# Designing a minibinder for a RICIN domain-containing protein

A tryptophan sits on a strand of this binding site, beside a loop bearing phenylalanine, leucine and charged residues. The target is a RICIN domain-containing protein from Actinomycetes, possibly a single domain of it.

Target sequence: MGLYEGEPNLIVNRLNGSRLTVQGGRCFDGALICSVRYATYDNYPQRWTTRKIGEEDEWTVGHVEITQGGKTFRLDVGSDEPKISPASQPLLKEPDDSDRQKWCFRSDWSGGGTHLVNIAPYLNRAAGLGLRDDFGLEWTEAALVRNFSTTEQLWYFTATYRDSIPN

Starting binder, 71 residues: MAKYESKDVTLEDLSPEERKVAEEIIKLYEAHDDEDTPGNILPIQFRGNPNVALSYDLKTGKLKKYVRIKQ

Structure prediction before any mutation:
Amino acid sequence: MGLYEGEPNLIVNRLNGSRLTVQGGRCFDGALICSVRYATYDNYPQRWTTRKIGEEDEWTVGHVEITQGGKTFRLDVGSDEPKISPASQPLLKEPDDSDRQKWCFRSDWSGGGTHLVNIAPYLNRAAGLGLRDDFGLEWTEAALVRNFSTTEQLWYFTATYRDSIPN
Amino acid sequence: MAKYESKDVTLEDLSPEERKVAEEIIKLYEAHDDEDTPGNILPIQFRGNPNVALSYDLKTGKLKKYVRIKQ
Repeated sequence: MGLYEGEPNLIVNRLNGSRLTVQGGRCFDGALICSVRYATYDNYPQRWTTRKIGEEDEWTVGHVEITQGGKTFRLDVGSDEPKISPASQPLLKEPDDSDRQKWCFRSDWSGGGTHLVNIAPYLNRAAGLGLRDDFGLEWTEAALVRNFSTTEQLWYFTATYRDSIPN
Repeated sequence: MAKYESKDVTLEDLSPEERKVAEEIIKLYEAHDDEDTPGNILPIQFRGNPNVALSYDLKTGKLKKYVRIKQ
């Protein structure tokens, strides 16, 4: 497990095994974020580096970064006032000093030895990084959901593909 | 199992609201098209309508619409 080691990792959703991924395969300022299950998407940008910047109580605060073509981008909550709503979706931005790019991590060991992590925007920890309601699609948009640390709000970090669904 | 139906569509087949969102996202991504980027499929979901999604192929221009099956 490479959390906070600076090595790129997949960030895998506990509920359905999907991997946090940049939509459309293209990193740029404003690109949208989804989570994908199928092997079709294994070569899309989905290997993230987490960088610790501080701690607040049970939360570790950090950046979530991804690099394509030698250029680094950060997971960004998309608003200075992030809300729990169907309209909320994180996006990719060029690095800046804003609190929008700060994410809070809280360990959850309830998975029988698997290191699960609840991920919440620094600006609203009542919102958790999760999945928009999907209906069996190959992908689901990432979304901010009410943070109850439910399975769709828990993620694990891994270097290996093991849950991809063949085409 | 999947709880949706899907079919190929054009932008003209979409409602005005769906079309506006799809066109904005497609335009954004086409402005950043790069021959070296992996993959072609751009998923699109609608913030106000959880029952509909689209996929757009950035290389072919083909659009597919997915509609949730209720019940």

Every structure and binding outcome here is computed, with no affinity measurement behind it. Each round mutates the reference, meaning the best binder so far. Residues belong to the binder unless marked as the target's.

## Round 1

Ile41, on the second strand, hydrogen-bonds through its backbone to target Tyr44. Does valine in its place leave binding intact?

Prediction: Yes, essentially untouched. The bond persists, plausibly because it needs no particular side chain. The starting design remains the reference.

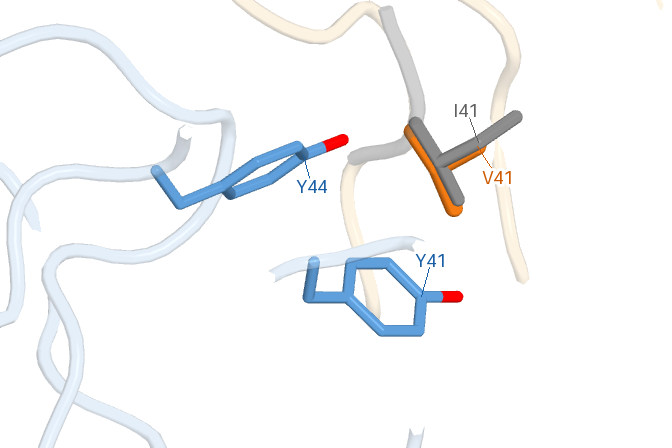
Valine (orange) in place of Ile41 (gray), with target Tyr41 and Tyr44 (blue). These views use one predicted model apiece and draw its polar contacts as dashes; some don't hold up in repeat predictions, and the text doesn't count them.

## Round 2

Helical Tyr29 hydrogen-bonds to the backbone of target Gln23 and Leu32, Thr37 bonds to target Arg26, and Gly39 skims the surface. Tighter or looser binding with isoleucine, valine and tyrosine in their respective places?

Prediction: Far looser. No reliable binding arrangement emerges. Lost hydroxyls or crowding at position 39 could be responsible.

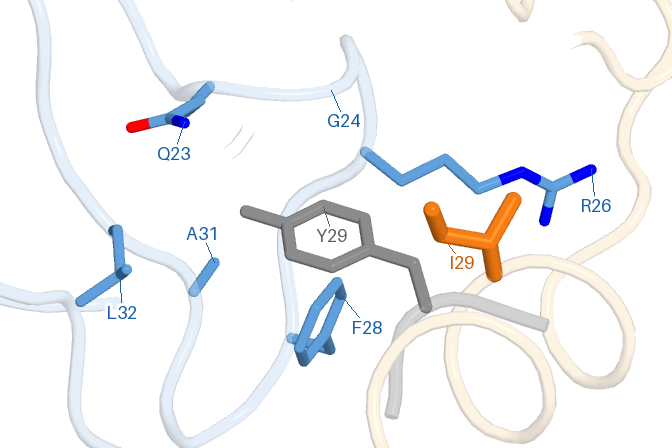
Isoleucine in place of Tyr29, with target Gln23, Phe28 and Leu32.

## Round 3

Leu54, on the third strand, only brushes target Trp139. Is glycine in its place likely to harm binding?

Prediction: Yes, likely harmful. Asn40 and Gln45 each lose a hydrogen bond to the target, suggesting that flexible glycine unsettles the supporting sheet.

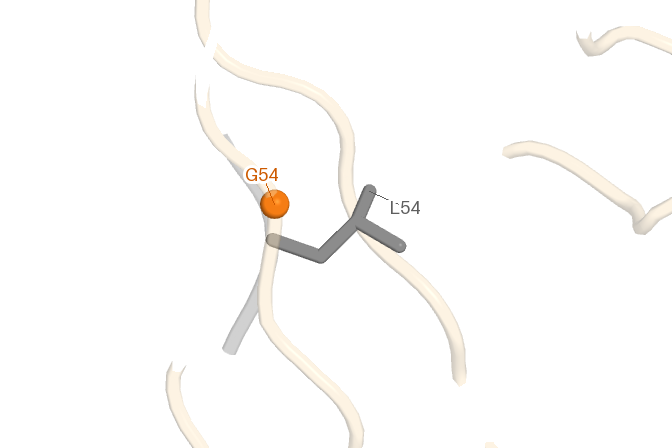
Glycine in place of Leu54, with no target residue close enough to show.

## Round 4

Ser15 makes no lasting contact, His32 rests against target Phe28, and Thr37 bonds to target Arg26. Do proline, asparagine and serine in their respective places leave binding intact?

Prediction: Yes, and they improve it. Asn32 and Ser37 keep those contacts, and Ser37 adds a hydrogen bond to the backbone of target Gly25. That may help, though no mutation is tested alone. All three enter the reference.

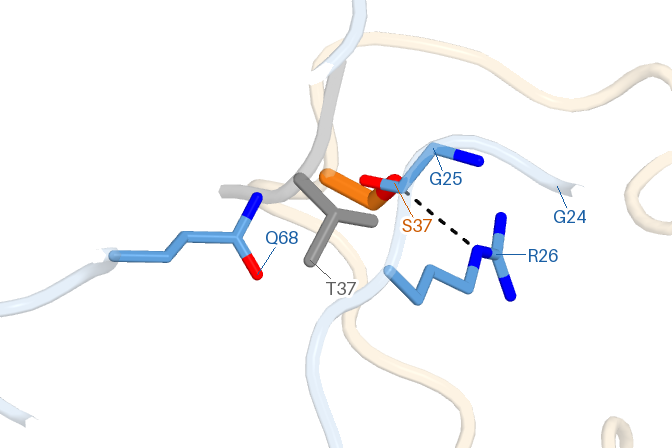
Serine in place of Thr37, with target Gly25 and Arg26.

## Round 5

Loop residue Phe46 grazes target Arg132. Tighter or looser binding with tyrosine in its place?

Prediction: Looser. Tyr46 finds no stable partner, and Ser37 loses its bond to target Arg26. The contacts leave the added hydroxyl's effect unexplained.

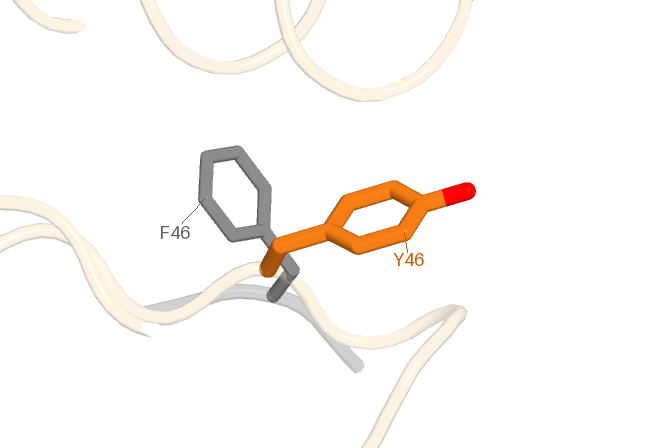
Tyrosine in place of Phe46, with no target residue nearby.

## Round 6

Loop residue Asp34 lightly touches target Arg26. Is glutamate in its place likely to harm binding?

Prediction: Yes, likely harmful. That contact fades, as do Ser37's hydrogen bonds to the target. With charge unchanged, the extra length may disturb the loop.

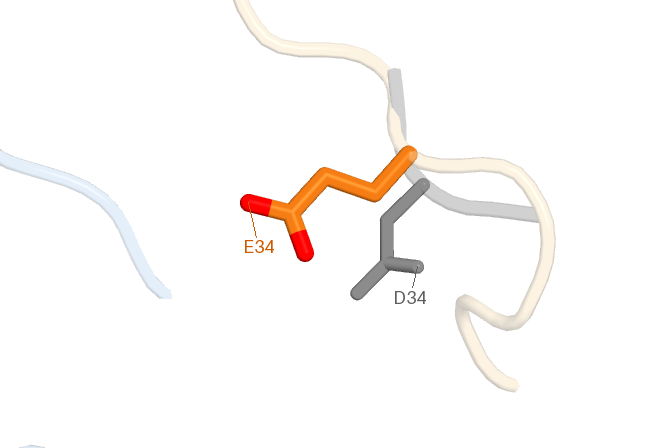
Glutamate in place of Asp34, with no target residue in range.

## Round 7

Ala2 has no regular target partner, and Asn51 brushes target Phe135. Do tyrosine in place of Ala2 and aspartate in place of Asn51 leave binding intact?

Prediction: Yes, essentially untouched. Both new residues only skim target Phe135, probably too lightly to matter. Neither is kept.

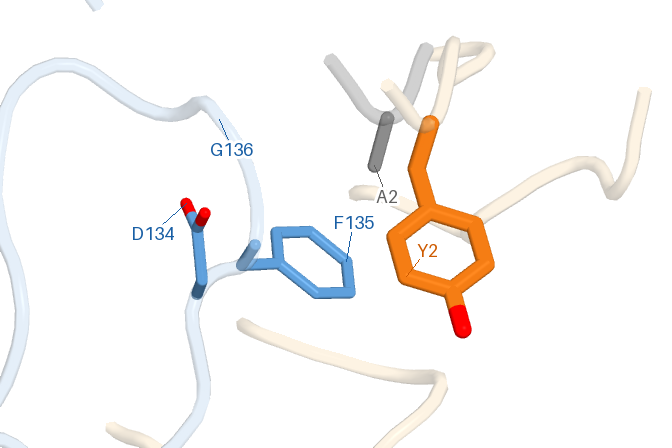
Tyrosine in place of Ala2, with target Asp134 and Phe135.

## Round 8

Asn32 meets target Phe28, while Arg68, on the fourth strand, forms a salt bridge with target Asp133. Tighter or looser binding with histidine in place of Asn32 and phenylalanine in place of Arg68?

Prediction: Looser. His32 keeps its partner, while Phe68 lies against target Phe135 and Leu137 without the bridge. Ser37 also loses its bond to target Gly25. Either mutation could be responsible.

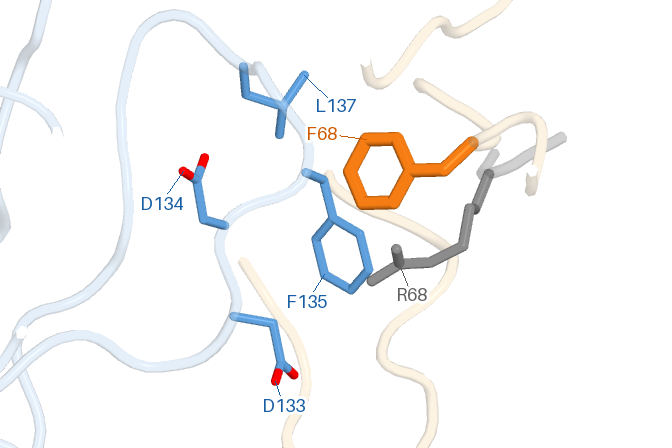
Phenylalanine in place of Arg68, with target Asp133, Phe135 and Leu137.

## Round 9

Asn32 contacts target Phe28, Leu42 grazes target Gly24, and Ala53 sits against target Phe135. Are alanine, tyrosine and glutamine in their respective places likely to harm binding?

Prediction: Yes, likely very harmful. The binder's placement becomes uncertain. Perhaps the two larger strand residues crowd the interface.

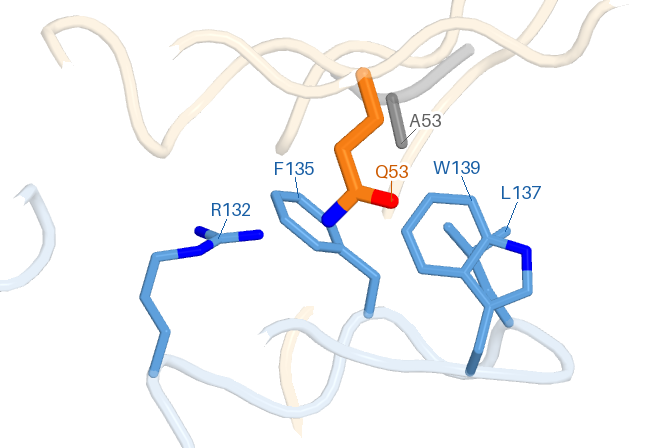
Glutamine in place of Ala53, with target Phe135, Leu137 and Trp139.

## Round 10

Asn32, on the first helix, leans on target Phe28. Does aspartate in its place leave binding intact?

Prediction: No, it severely impairs binding. No convincing complex forms. The shapes are similar, so negative charge beside an aromatic ring is the likely problem.

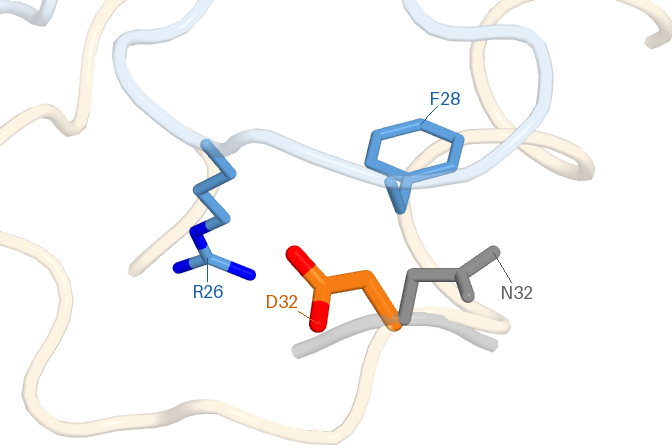
Aspartate in place of Asn32, with target Arg26 and Phe28.

## Round 11

Tyr4 covers target Phe135, Gly136 and Leu137, and Gly39's backbone bonds to target Arg26. Tighter or looser binding with methionine in place of Tyr4 and tryptophan in place of Gly39?

Prediction: Far looser. The binder finds no dependable position. As in round 2, bulk at position 39 is a suspect, but it is never tested alone.

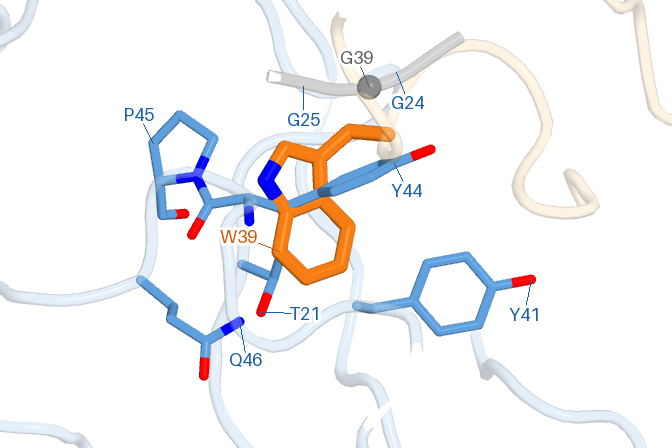
Tryptophan in place of Gly39, overlaid on the earlier design's pose, with target Gly24, Gly25 and Tyr44.

## Round 12

Tyr29 bonds to the target's backbone and touches its Phe28, while Ser55 meets target Trp139. Are lysine in place of Tyr29 and tryptophan in place of Ser55 likely to harm binding?

Prediction: Yes, likely very harmful. No trustworthy arrangement remains. Lysine may be a poor substitute for tyrosine's ring and hydroxyl, or tryptophan may lack room.

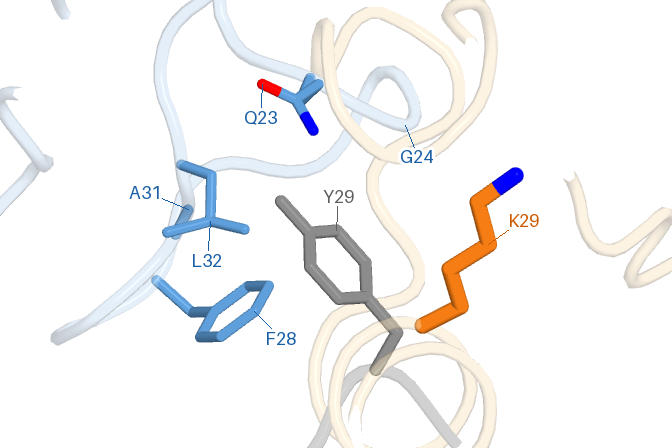
Lysine in place of Tyr29, overlaid on the earlier design's pose, with target Gln23, Phe28 and Leu32.

## Round 13

Loop residue Arg47 forms a salt bridge with target Glu141 and lies near target Arg132. Does leucine in its place leave binding intact?

Prediction: Yes, and it improves it. Leu47 settles against target Pro86 and Ala87. Nonpolar packing and relief from charge repulsion apparently outweigh the lost bridge. Leu47 joins the reference.

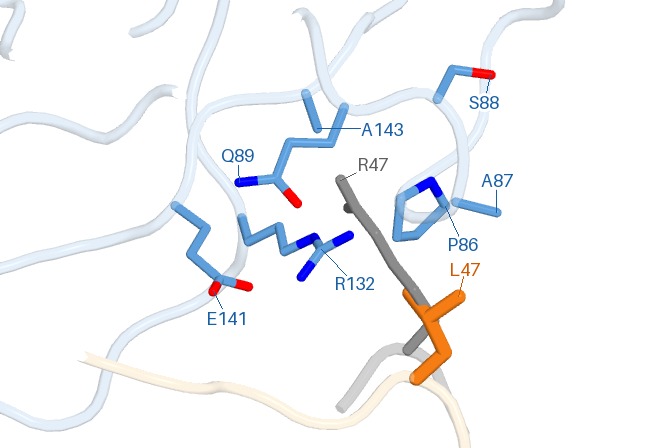
Leucine in place of Arg47, with target Pro86, Ala87, Arg132 and Glu141.

## Round 14

Asp33 forms a salt bridge with target Arg26, Pro38 meets target Asn43, and Ala53 now touches target Trp139. Tighter or looser binding with alanine, tryptophan and proline in their respective places?

Prediction: Far looser. Trp38 reaches target Gln68, but target Arg26 loses the bridge and its bonds to Gly39 and Asn40. Pro53, now against target Phe135 and Leu137, may also distort its strand.

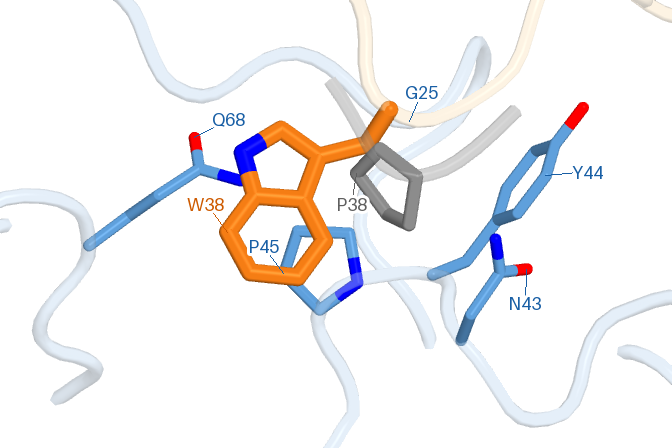
Tryptophan in place of Pro38, with target Asn43 and Gln68.

## Round 15

Asp33 pairs with target Arg26, Asp34 brushes it, and Arg68 pairs with target Asp133. Are phenylalanine, glutamine and lysine in their respective places likely to harm binding?

Prediction: Yes, likely harmful. Gln34 bonds to the backbone of target Cys27, but both salt bridges vanish. Removing negative charge near target Arg26 plausibly contributes.

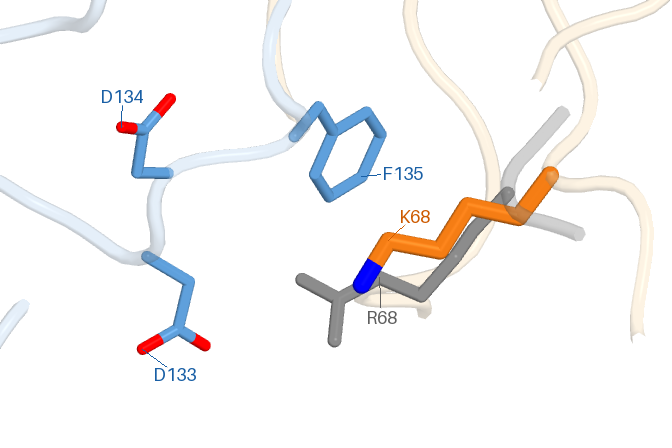
Lysine in place of Arg68, with target Asp133 and Phe135.

## Round 16

The side chain of loop residue Gln45 bonds to the backbone of target Asp133 and Glu141. Does histidine in its place leave binding intact?

Prediction: No, it greatly impairs binding. His45 still bonds to target Glu141, but its side chain loses both backbone links. The ring probably cannot match the geometry of glutamine's flexible amide.

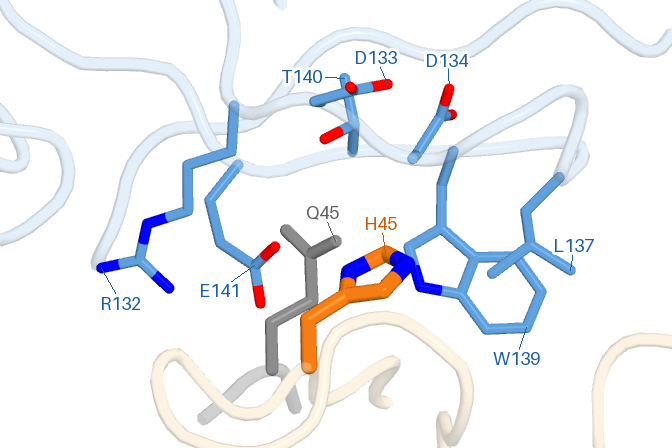
Histidine in place of Gln45, with target Asp133, Trp139 and Glu141.

## Round 17

Asn32 still rests against target Phe28. Tighter or looser binding with proline in its place?

Prediction: Far looser. That contact disappears, Ile25 leaves target Leu32, and Ser37 and Gly39 lose bonds to target Arg26. Proline, lacking a backbone NH, probably distorts the helix and following loop.

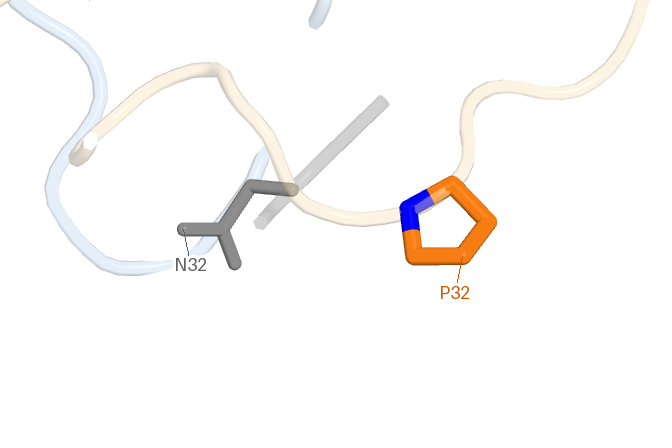
Proline in place of Asn32, with the old binder overlaid on the new pose and no target residue nearby.

## Round 18

Leu47 contacts target Pro86 and Ala87, while Arg68 pairs with target Asp133 and touches target Phe135. Are alanine in place of Leu47 and asparagine in place of Arg68 likely to harm binding?

Prediction: No, likely beneficial. Both keep their packing partners, and the salt bridge appears dispensable. Gln45 gains a backbone bond to target Arg132, perhaps because smaller side chains allow a closer fit. Both mutations are kept.

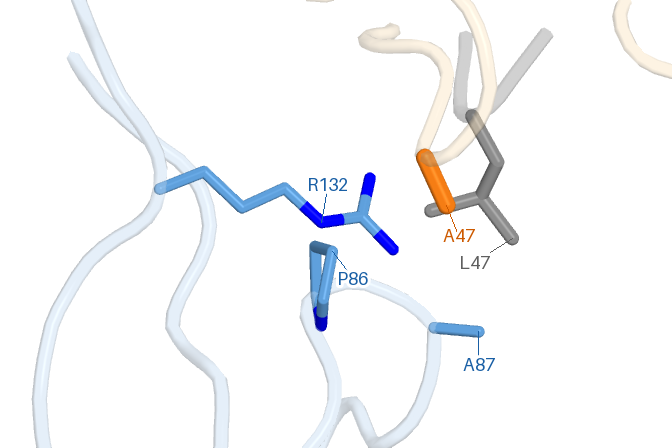
Alanine in place of Leu47, with target Pro86, Ala87 and Arg132.

## What this target wants

The best design comes from round 18 and is predicted to bind far better than the start. It carries Pro15, Asn32, Ser37, Ala47 and Asn68.

Final sequence: MAKYESKDVTLEDLPPEERKVAEEIIKLYEANDDEDSPGNILPIQFAGNPNVALSYDLKTGKLKKYVNIKQ

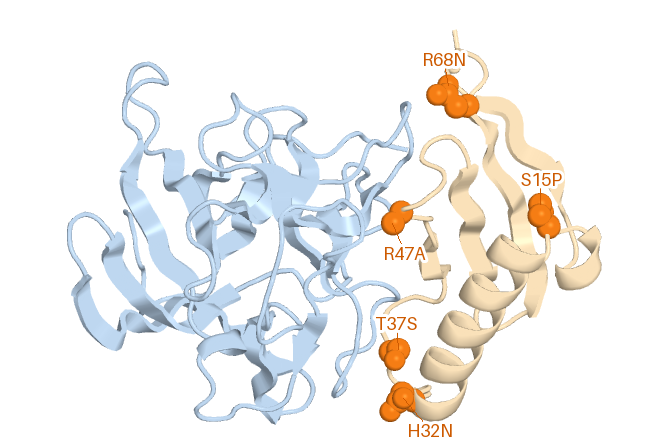
The final complex, with the target pale blue, the binder pale orange and changed side chains as orange spheres.

The predictions favor side chains that hydrogen-bond to the target's backbone: glutamine at 45 and, less certainly, tyrosine at 29. Around target Phe135, Leu137 and Trp139, the modelled interface uses aromatic Tyr4 and Tyr66 alongside compact Pro43 and Ala53. Target Arg26 is held by acidic Asp33 and a loop containing Ser37, Gly39 and Asn40.

They also favor a neutral polar residue at 32 and a nonpolar one at 47, while 68 need not be charged. They argue against aspartate or proline at 32, glutamate at 34, histidine at 45, tyrosine at 46 and glycine at 54. Bulk at 39, 53 or 55 looks risky too, though that evidence comes only from combined mutations.